Side chain choices in a minibinder for NatA

The target is the N-terminal amino-acid N(alpha)-acetyltransferase NatA.

Target sequence: MVYEVRTLTEKQLKEVMRLNLRCFSNGENYTKHTFNYLLSDSRTISYRVVTPENEMVGFVFVMMDDKGIGHITTIGIAPEHRRRGLAERLLAHCEEALRKRQISTVMLEVRVSNIAAQSLYRGLGYLVVQRIGKYYNNGEDCFLMMKSLFNG

Starting binder sequence: MTFEEFKKEIKELREQVKEVNRKLRQTPESETKKYKALVRQRSALRAKHASLFFAVFADENLTFEEKEELFKLLKKVWNAIFSE

Folding the sequences together gives this model.
Amino acid sequence: MVYEVRTLTEKQLKEVMRLNLRCFSNGENYTKHTFNYLLSDSRTISYRVVTPENEMVGFVFVMMDDKGIGHITTIGIAPEHRRRGLAERLLAHCEEALRKRQISTVMLEVRVSNIAAQSLYRGLGYLVVQRIGKYYNNGEDCFLMMKSLFNG
Amino acid sequence: MTFEEFKKEIKELREQVKEVNRKLRQTPESETKKYKALVRQRSALRAKHASLFFAVFADENLTFEEKEELFKLLKKVWNAIFSE
């Protein structure tokens, strides 16, 4: 199957809302208003991955500041399309776009229980820089991870 | 900014978010000046949250324990901005 990475815009609002619910079962799903904000914000970039039939099966949102820091706020892959390198493709696409915008540092949060995502990020050069206790609504800790984009 | 200054700013931001959300719930979605002004105000508060988050992350004088507390406060603001 040949996947493509494309820009995610407001035209895909309903699709990304539906996919988000399938990607995250532990709550803390983004609302319609949140996706609207991110899709309209000039310091946010977002991408989707699609099948040959143009079905959205993955997405990523990244917020940026004016001092060279990017924050991956959410990334999701449809359960039936996981373990095919799609998250890696989305992240690589984001990192290249961020480098072109002179972003030097990318950060994200990940649940301490999410070993698969942690292994993915470590394999891409992200390092844990802090553990934050009781960060999620269910009381779970997060790892705050970051990567330098210079020689990454 | 000091730890106490960050803490004050984040708590104040949370209250501002609560108030703008309350006003939005009371304002029709029709294309009125009031509704659009409130949406712009909420967007500005979201941008301020992001700016404070990045500033705490990049700060070199805060201790790890101070950053942990501030990130927890920022998460509460995040929940109010992005979950409601």
């Amino acid at each position: 199957m040949v996947y493509e990475v494309r820009t995610l815009t407001e035209k895909q609002l309903k699709e990304v809302m539906r996919l988000n619910l399938r990607c995250f079962s532990n709550g803390e799903n983004y609302t319609k208003h949140t996706f609207n904000y991110l899709l309209s914000d000039s310091r946010t970039i977002s991408y989707r991955v699609v099948t040959p039939e143009n079905e959205m099966v993955g997405f990523v949102f990244v917020m940026m500041d004016d001092k060279g820091i990017g924050h991956i706020t959410t990334i999701g892959i449809a359960p039936e399309h996981r373990r095919r390198g799609l998250a890696e493709r989305l992240l690589a696409h984001c990192e290249e776009a961020l480098r072109k915008r002179q972003i030097s540092t990318v950060m994200l949060e990940v649940r301490v229980s999410n070993i698969a995502a942690q292994s993915l990020y470590r394999g891409l050069g992200y390092l844990v820089v802090q553990r934050i206790g009781k960060y999620y609504n269910n009381g779970e800790d997060c790892f705050l991870m970051m990567k330098s984009l210079f020689n990454g | 900014m000091t730890f106490e200054e960050f803490k004050k700013e984040i708590k104040e931001l949370r209250e501002q978010v609560k108030e703008v959300n309350r006003k939005l719930r009371q304002t029709p979605e029709s294309e009125t000046k009031k509704y659009k002004a409130l949406v712009r105000q909420r967007s500005a508060l979201r941008a301020k949250h992001a700016s404070l988050f990045f500033a705490v992350f990049a700060d070199e004088n805060l201790t790890f324990e101070e950053k942990e507390e501030l990130f927890k406060l920022l998460k509460k603001v995040w929940n109010a901005i992005f979950s409601e």

All structures and outcomes here are computed, not measured in an assay.

Round 1 makes the substitution R46I in the binder's second helix, and the predicted grip on the target tightens. Both side chains rest against target Y37, but compact, nonpolar isoleucine may suit that ring better than flexible, charged arginine. Elsewhere, binder K75 gains contact with target Y136, while binder F82 loses its contact with target Y37 and its backbone hydrogen bond to target T34. R46I is carried forward.

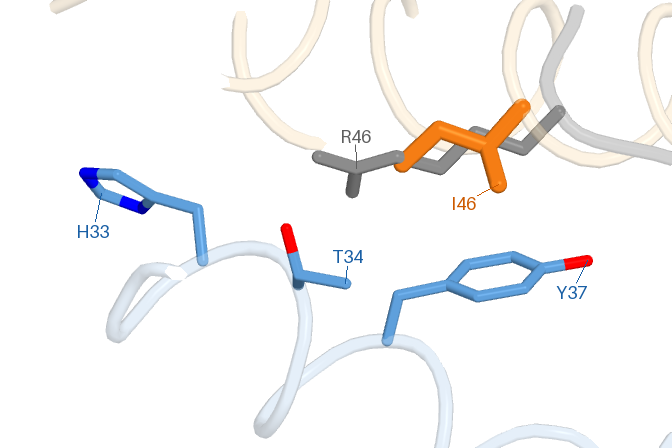
R46I beside target H33, T34 and Y37, with the old side chain in gray, the new one in orange and target residues in blue. These views use one predicted model apiece and draw its polar contacts as dashes; the text counts only contacts that most of the models share.

Round 2 tries F82Y near the end of the third helix, and binding is predicted to be looser than in the best design so far. Phenylalanine lies against target T31 and T34. Tyrosine touches target Y30 and T34, and its backbone hydrogen-bonds to that of target T31. The extra bulk may shift the local fit, as binder R42 loses its hydrogen bond to target H33. F82 stays.

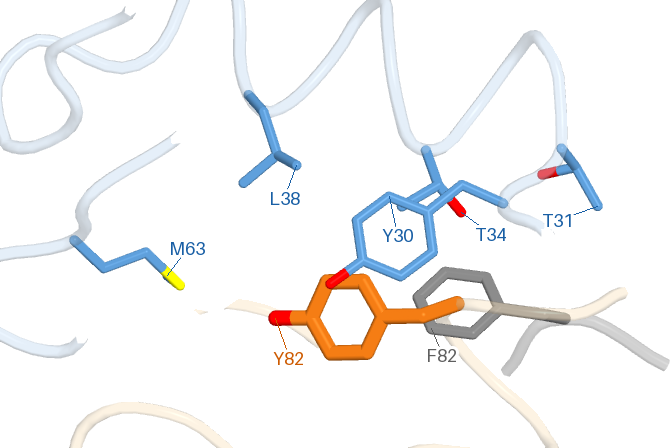
F82Y with target Y30, T31 and T34.

With F54R in round 3, the binder is predicted to bind far less tightly. This second-helix phenylalanine nestles among target M63, M64, D65, I69, H71 and M107. The variant cannot be placed reliably, so its contacts are unknown, but a charged side chain probably makes a poor replacement for a ring on this largely nonpolar patch. It is dropped.

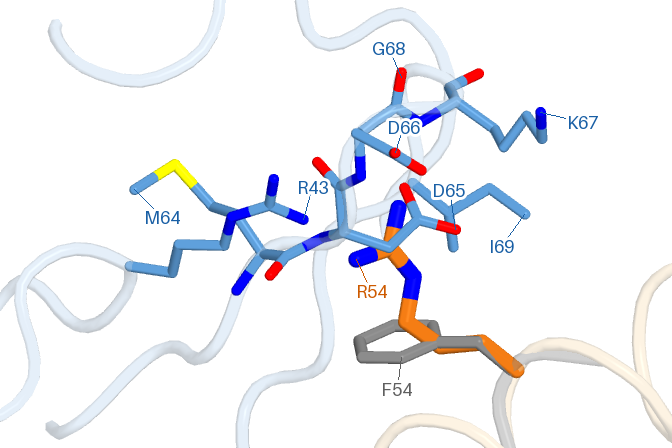
F54R laid onto the earlier design's pose, near target M64, D65 and I69.

Round 4 puts F64Q in the third helix, and the modelled grip loosens sharply. Either residue hydrogen-bonds to target Q130 through its backbone, and the only other difference is a new contact between binder W78 and target M63. The contacts do not explain the drop. F64 is retained.

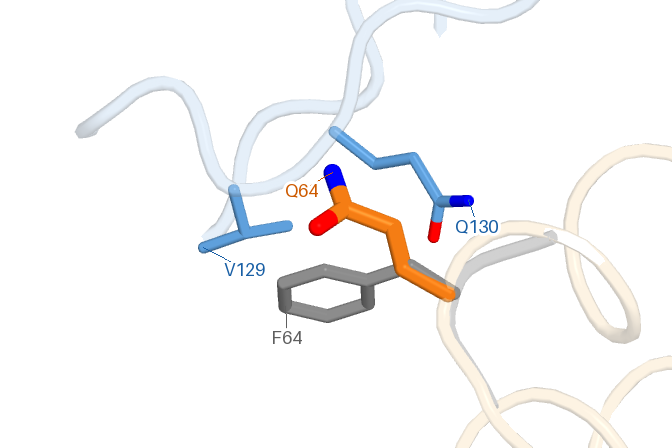
F64Q beside target V129 and Q130.

Round 5 tests E68S, also in the third helix, and predicted binding is on par with the best design so far. Glutamate leans on target I132 and hydrogen-bonds to the backbone of target G133. The shorter serine only grazes that stretch, and binder K72 loses its own bond to target G133. These losses seem to cost little, but E68S is not adopted.

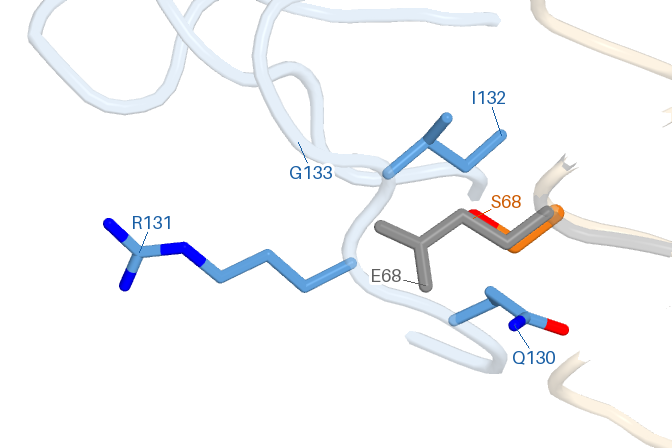
E68S with target Q130, R131, I132 and G133.

With K72Q in round 6, one helical turn along, the binder is expected to hold the target much less tightly. Glutamine keeps the hydrogen bond to the backbone of target G133 but gives up lysine's packing against target I132, and the bond from binder R42 to target H33 also goes. Lysine's long carbon chain, and perhaps its charge, may matter more than the hydrogen bond alone. K72 stays.

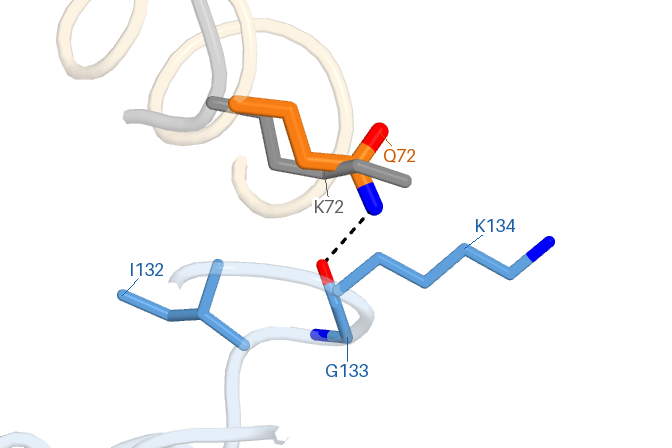
K72Q next to target I132, G133 and K134.

Round 7 tries F82N, and the predicted grip tightens. Where phenylalanine simply rests on target T31 and T34, asparagine touches target Y30 and T34 and hydrogen-bonds to both T34 and the backbone of T31. A small amide seems to suit this polar site better than either phenylalanine or tyrosine. F82N joins R46I in the best design so far.

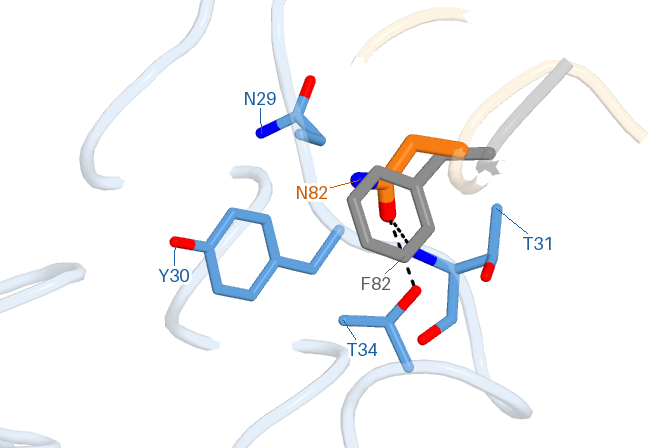
F82N among target N29, Y30, T31 and T34.

Round 8 makes F71W in the third helix, and computed binding is looser. Both rings sit against target I132 and L144, but with tryptophan, binder K72 no longer packs against target G133. The larger ring may crowd a nonpolar spot that phenylalanine already fills, so it is plausible that size is the problem. F71 is kept.

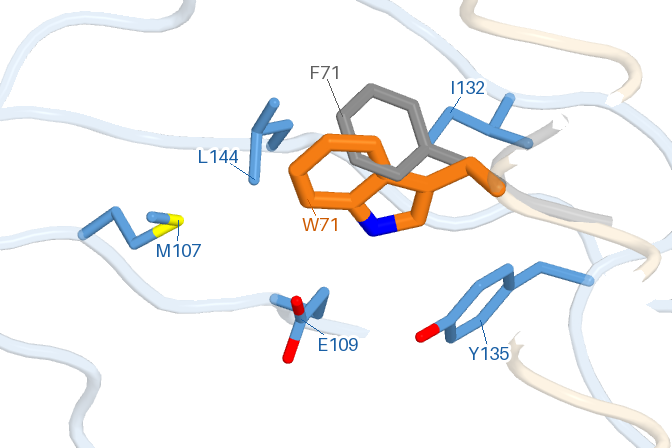
F71W with target M107, I132 and L144.

With E68L in round 9, the binder is predicted to bind less tightly. Leucine trades glutamate's contacts with target I132 and G133 for packing against target Q130. Binder A47 gains contact with target Y37, but binder F54 loses target G70 and M107, and binder F57 loses target L144. Since serine is tolerated here, the likelier cause is a bulky nonpolar group disturbing the wider fit. E68L is set aside.

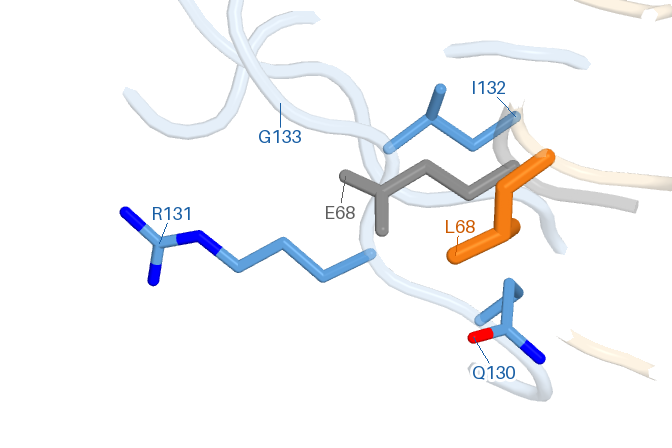
E68L beside target Q130, I132 and G133.

Round 10 places E84H at the binder's C-terminal tip, and the modelled grip neither tightens nor loosens. Glutamate lies against target T31 and H33, whereas histidine only brushes them. These contacts at the end of the chain probably contribute little, and E84 stays.

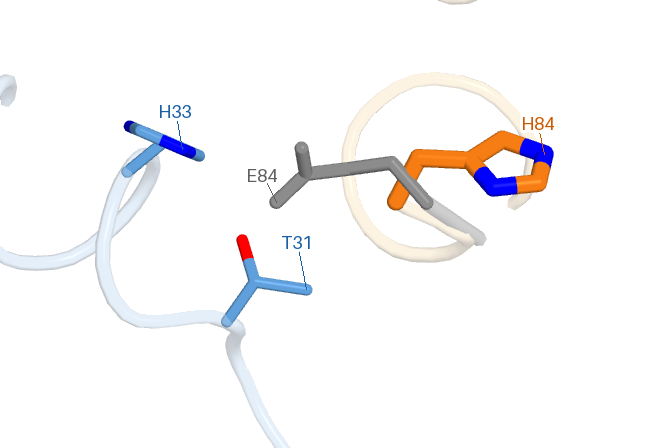
E84H near target T31 and H33.

Round 11 tests E68M, and binding is predicted to be looser than in the best design so far. Like leucine, methionine settles against target Q130 in place of I132 and G133. Binder F64 loses its backbone bond to target Q130, while binder F54 and K72 lose packing against target G70 and G133, respectively. Again, nonpolar bulk here seems to unsettle other contacts, and the substitution is dropped.

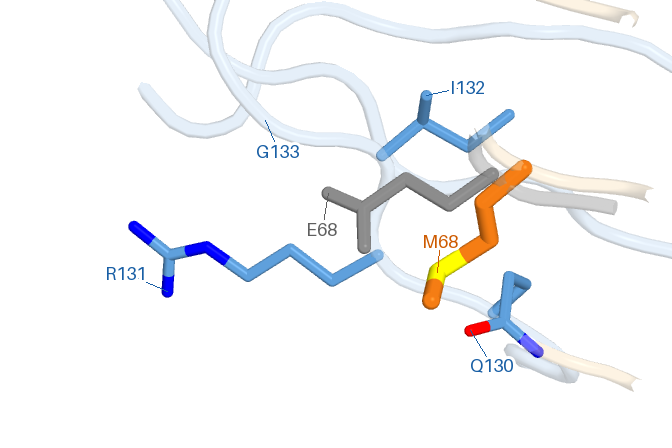
E68M with target Q130, I132 and G133.

With I81S in round 12, late in the third helix, the binder is expected to bind about as tightly. Isoleucine hardly reaches target T31 and T34. The serine's backbone hydrogen-bonds to target H33, and binder N82 adds bonds to target T31 and the backbone of target N29. The extra bonds bring no clear gain, perhaps because water competes for them at this edge. I81 remains.

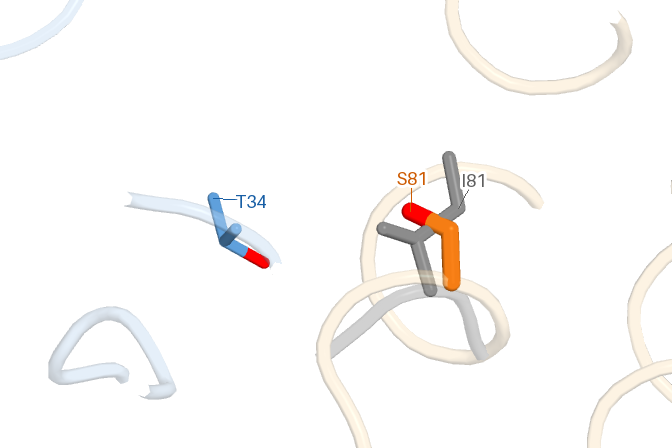
I81S beside target T34.

Round 13 tries E84L, and the predicted grip is essentially unchanged. Leucine keeps glutamate's contact with target H33 but not with T31. Binder K75 gains hydrogen bonds to target Y135 and N137, and binder N82 gains one to target N29, while binder R42 lets go of target H33 and binder K72 loses some packing. The gains and losses may cancel, and E84L is not kept.

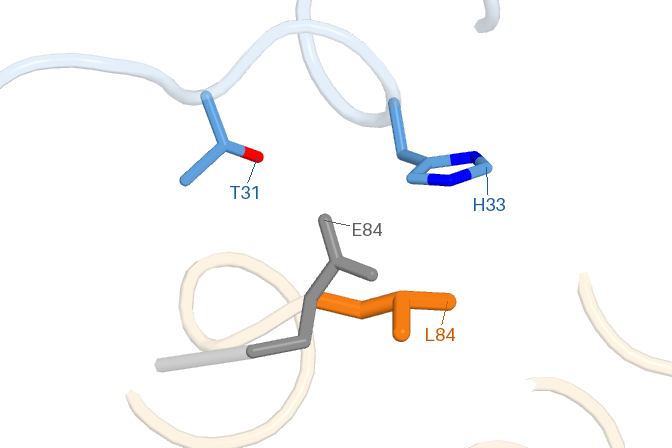
E84L with target T31 and H33.

Round 14 makes F64H, and computed binding is level with the best design so far. Histidine preserves the backbone bond to target Q130 and adds both packing and a side-chain hydrogen bond to it. A polar residue can evidently be tolerated here, although the added contacts yield no advantage. F64 stays.

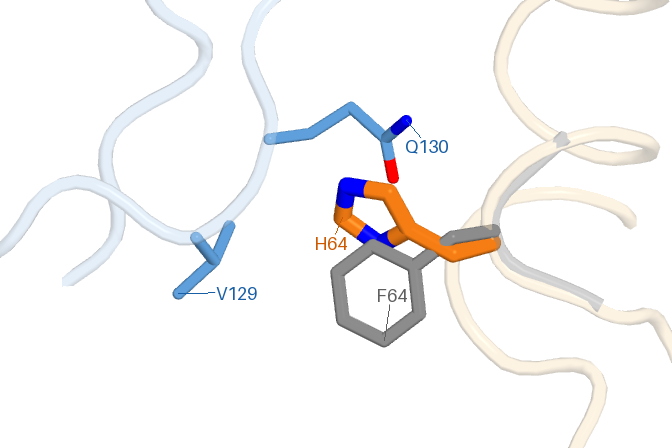
F64H next to target V129 and Q130.

With Y35K in round 15, the binder is predicted to hold on about as tightly. This second-helix tyrosine only skims target H33, and lysine makes no lasting contact with the target. The position probably lies outside the working interface, and Y35 is retained.

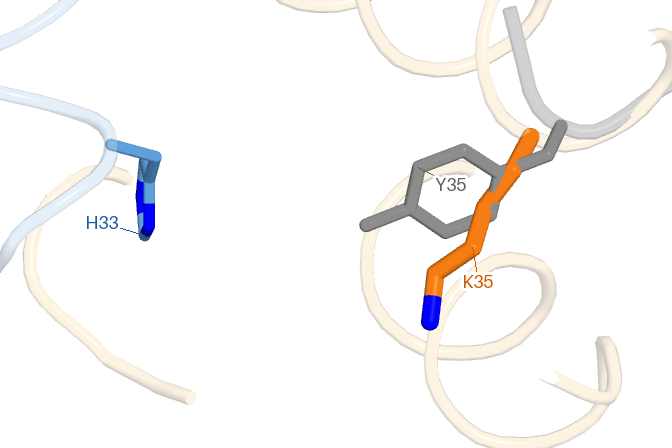
Y35K near target H33.

Round 16 tests I81T, and the modelled grip is about the same. Like serine, threonine replaces a glancing contact with a backbone bond to target H33, and binder N82 adds bonds to target N29 and T31. Binder R42 loses its bond to target H33, and binder K72 its packing against target G133. Neither small polar residue seems to offer a net benefit, so I81 stays.

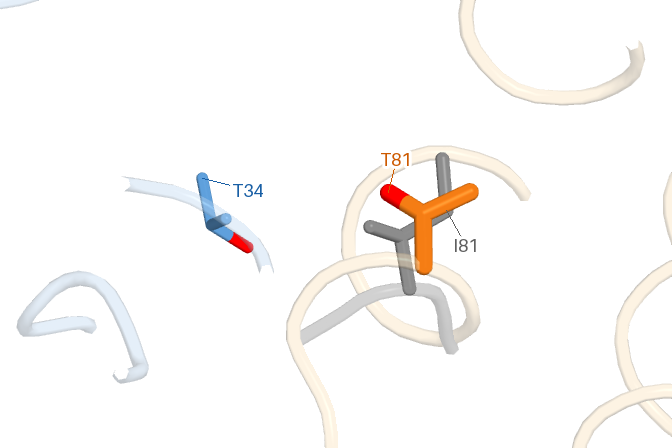
I81T beside target T34.

Round 17 tries F64L, and predicted binding matches that of the best design so far. The backbone bond to target Q130 persists, as it does for every residue tried here. Glutamine's poor showing, which comes in a design without F82N, remains unexplained by the contacts. F64L is not carried forward.

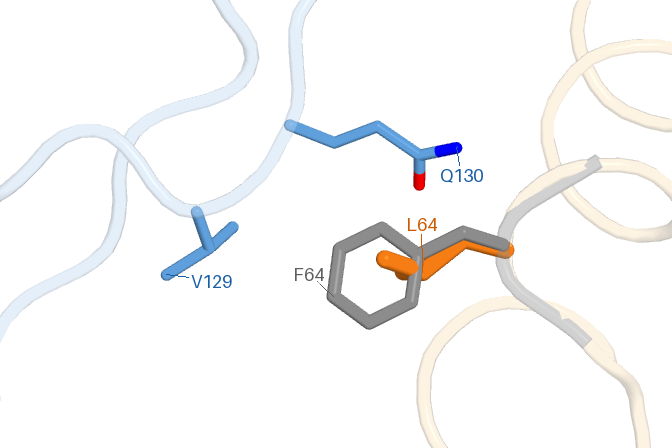
F64L with target V129 and Q130.

With N79E in round 18, in the third helix, the binder is expected to bind about as tightly as before. Asparagine's hydrogen bond to target N137 disappears, and glutamate brings a negative charge close to target E28. The neighbouring positive charge of binder K75 may soften the repulsion. N79 is kept.

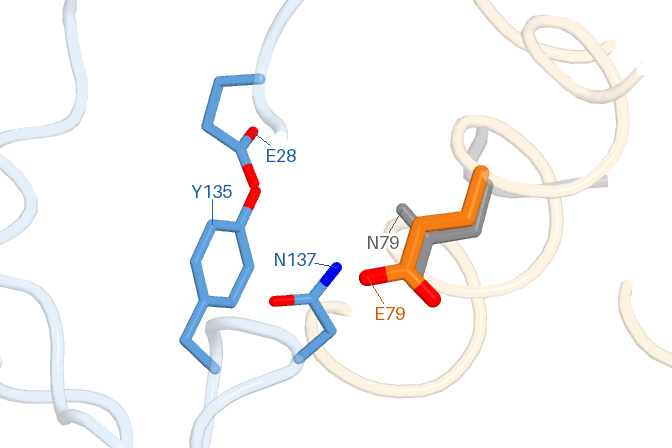
N79E among target E28, Y135 and N137.

The best design overall is R46I/F82N, which is predicted to bind far more tightly than the starting binder.

Final binder sequence: MTFEEFKKEIKELREQVKEVNRKLRQTPESETKKYKALVRQRSALIAKHASLFFAVFADENLTFEEKEELFKLLKKVWNAINSE

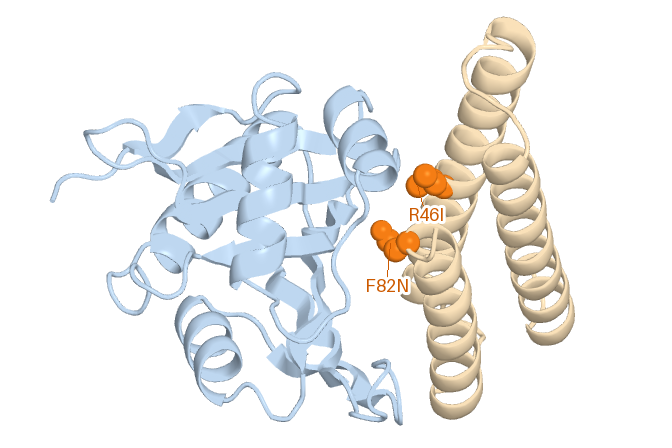
The whole R46I/F82N complex, with the target in pale blue, the binder in pale orange and the substituted side chains as orange spheres.

The predictions favor an aromatic centre for this interface. Binder F53, F54 and F57 cover the target strands around M63, I69, H71 and M107, and binder F71 meets target I132 and L144. Alongside them, lysine is favored over glutamine at binder position 72, where it lies against target I132 and bonds to the backbone of G133. Binder K75 forms a salt bridge with target E28 and binder W78 rests on target Y30, though neither is varied here.

Toward the target helix bearing T34 and Y37, the predictions favor nonpolar isoleucine at binder position 46 and a small hydrogen-bonding amide at position 82. Binder position 68 accepts glutamate or serine, position 64 accepts phenylalanine, histidine or leucine, and positions 35, 79, 81 and 84 are indifferent to the substitutions tried. The choices most strongly disfavored in the binder are arginine at 54 and glutamine at 64 or 72, followed by tryptophan at 71, leucine or methionine at 68, and tyrosine at 82.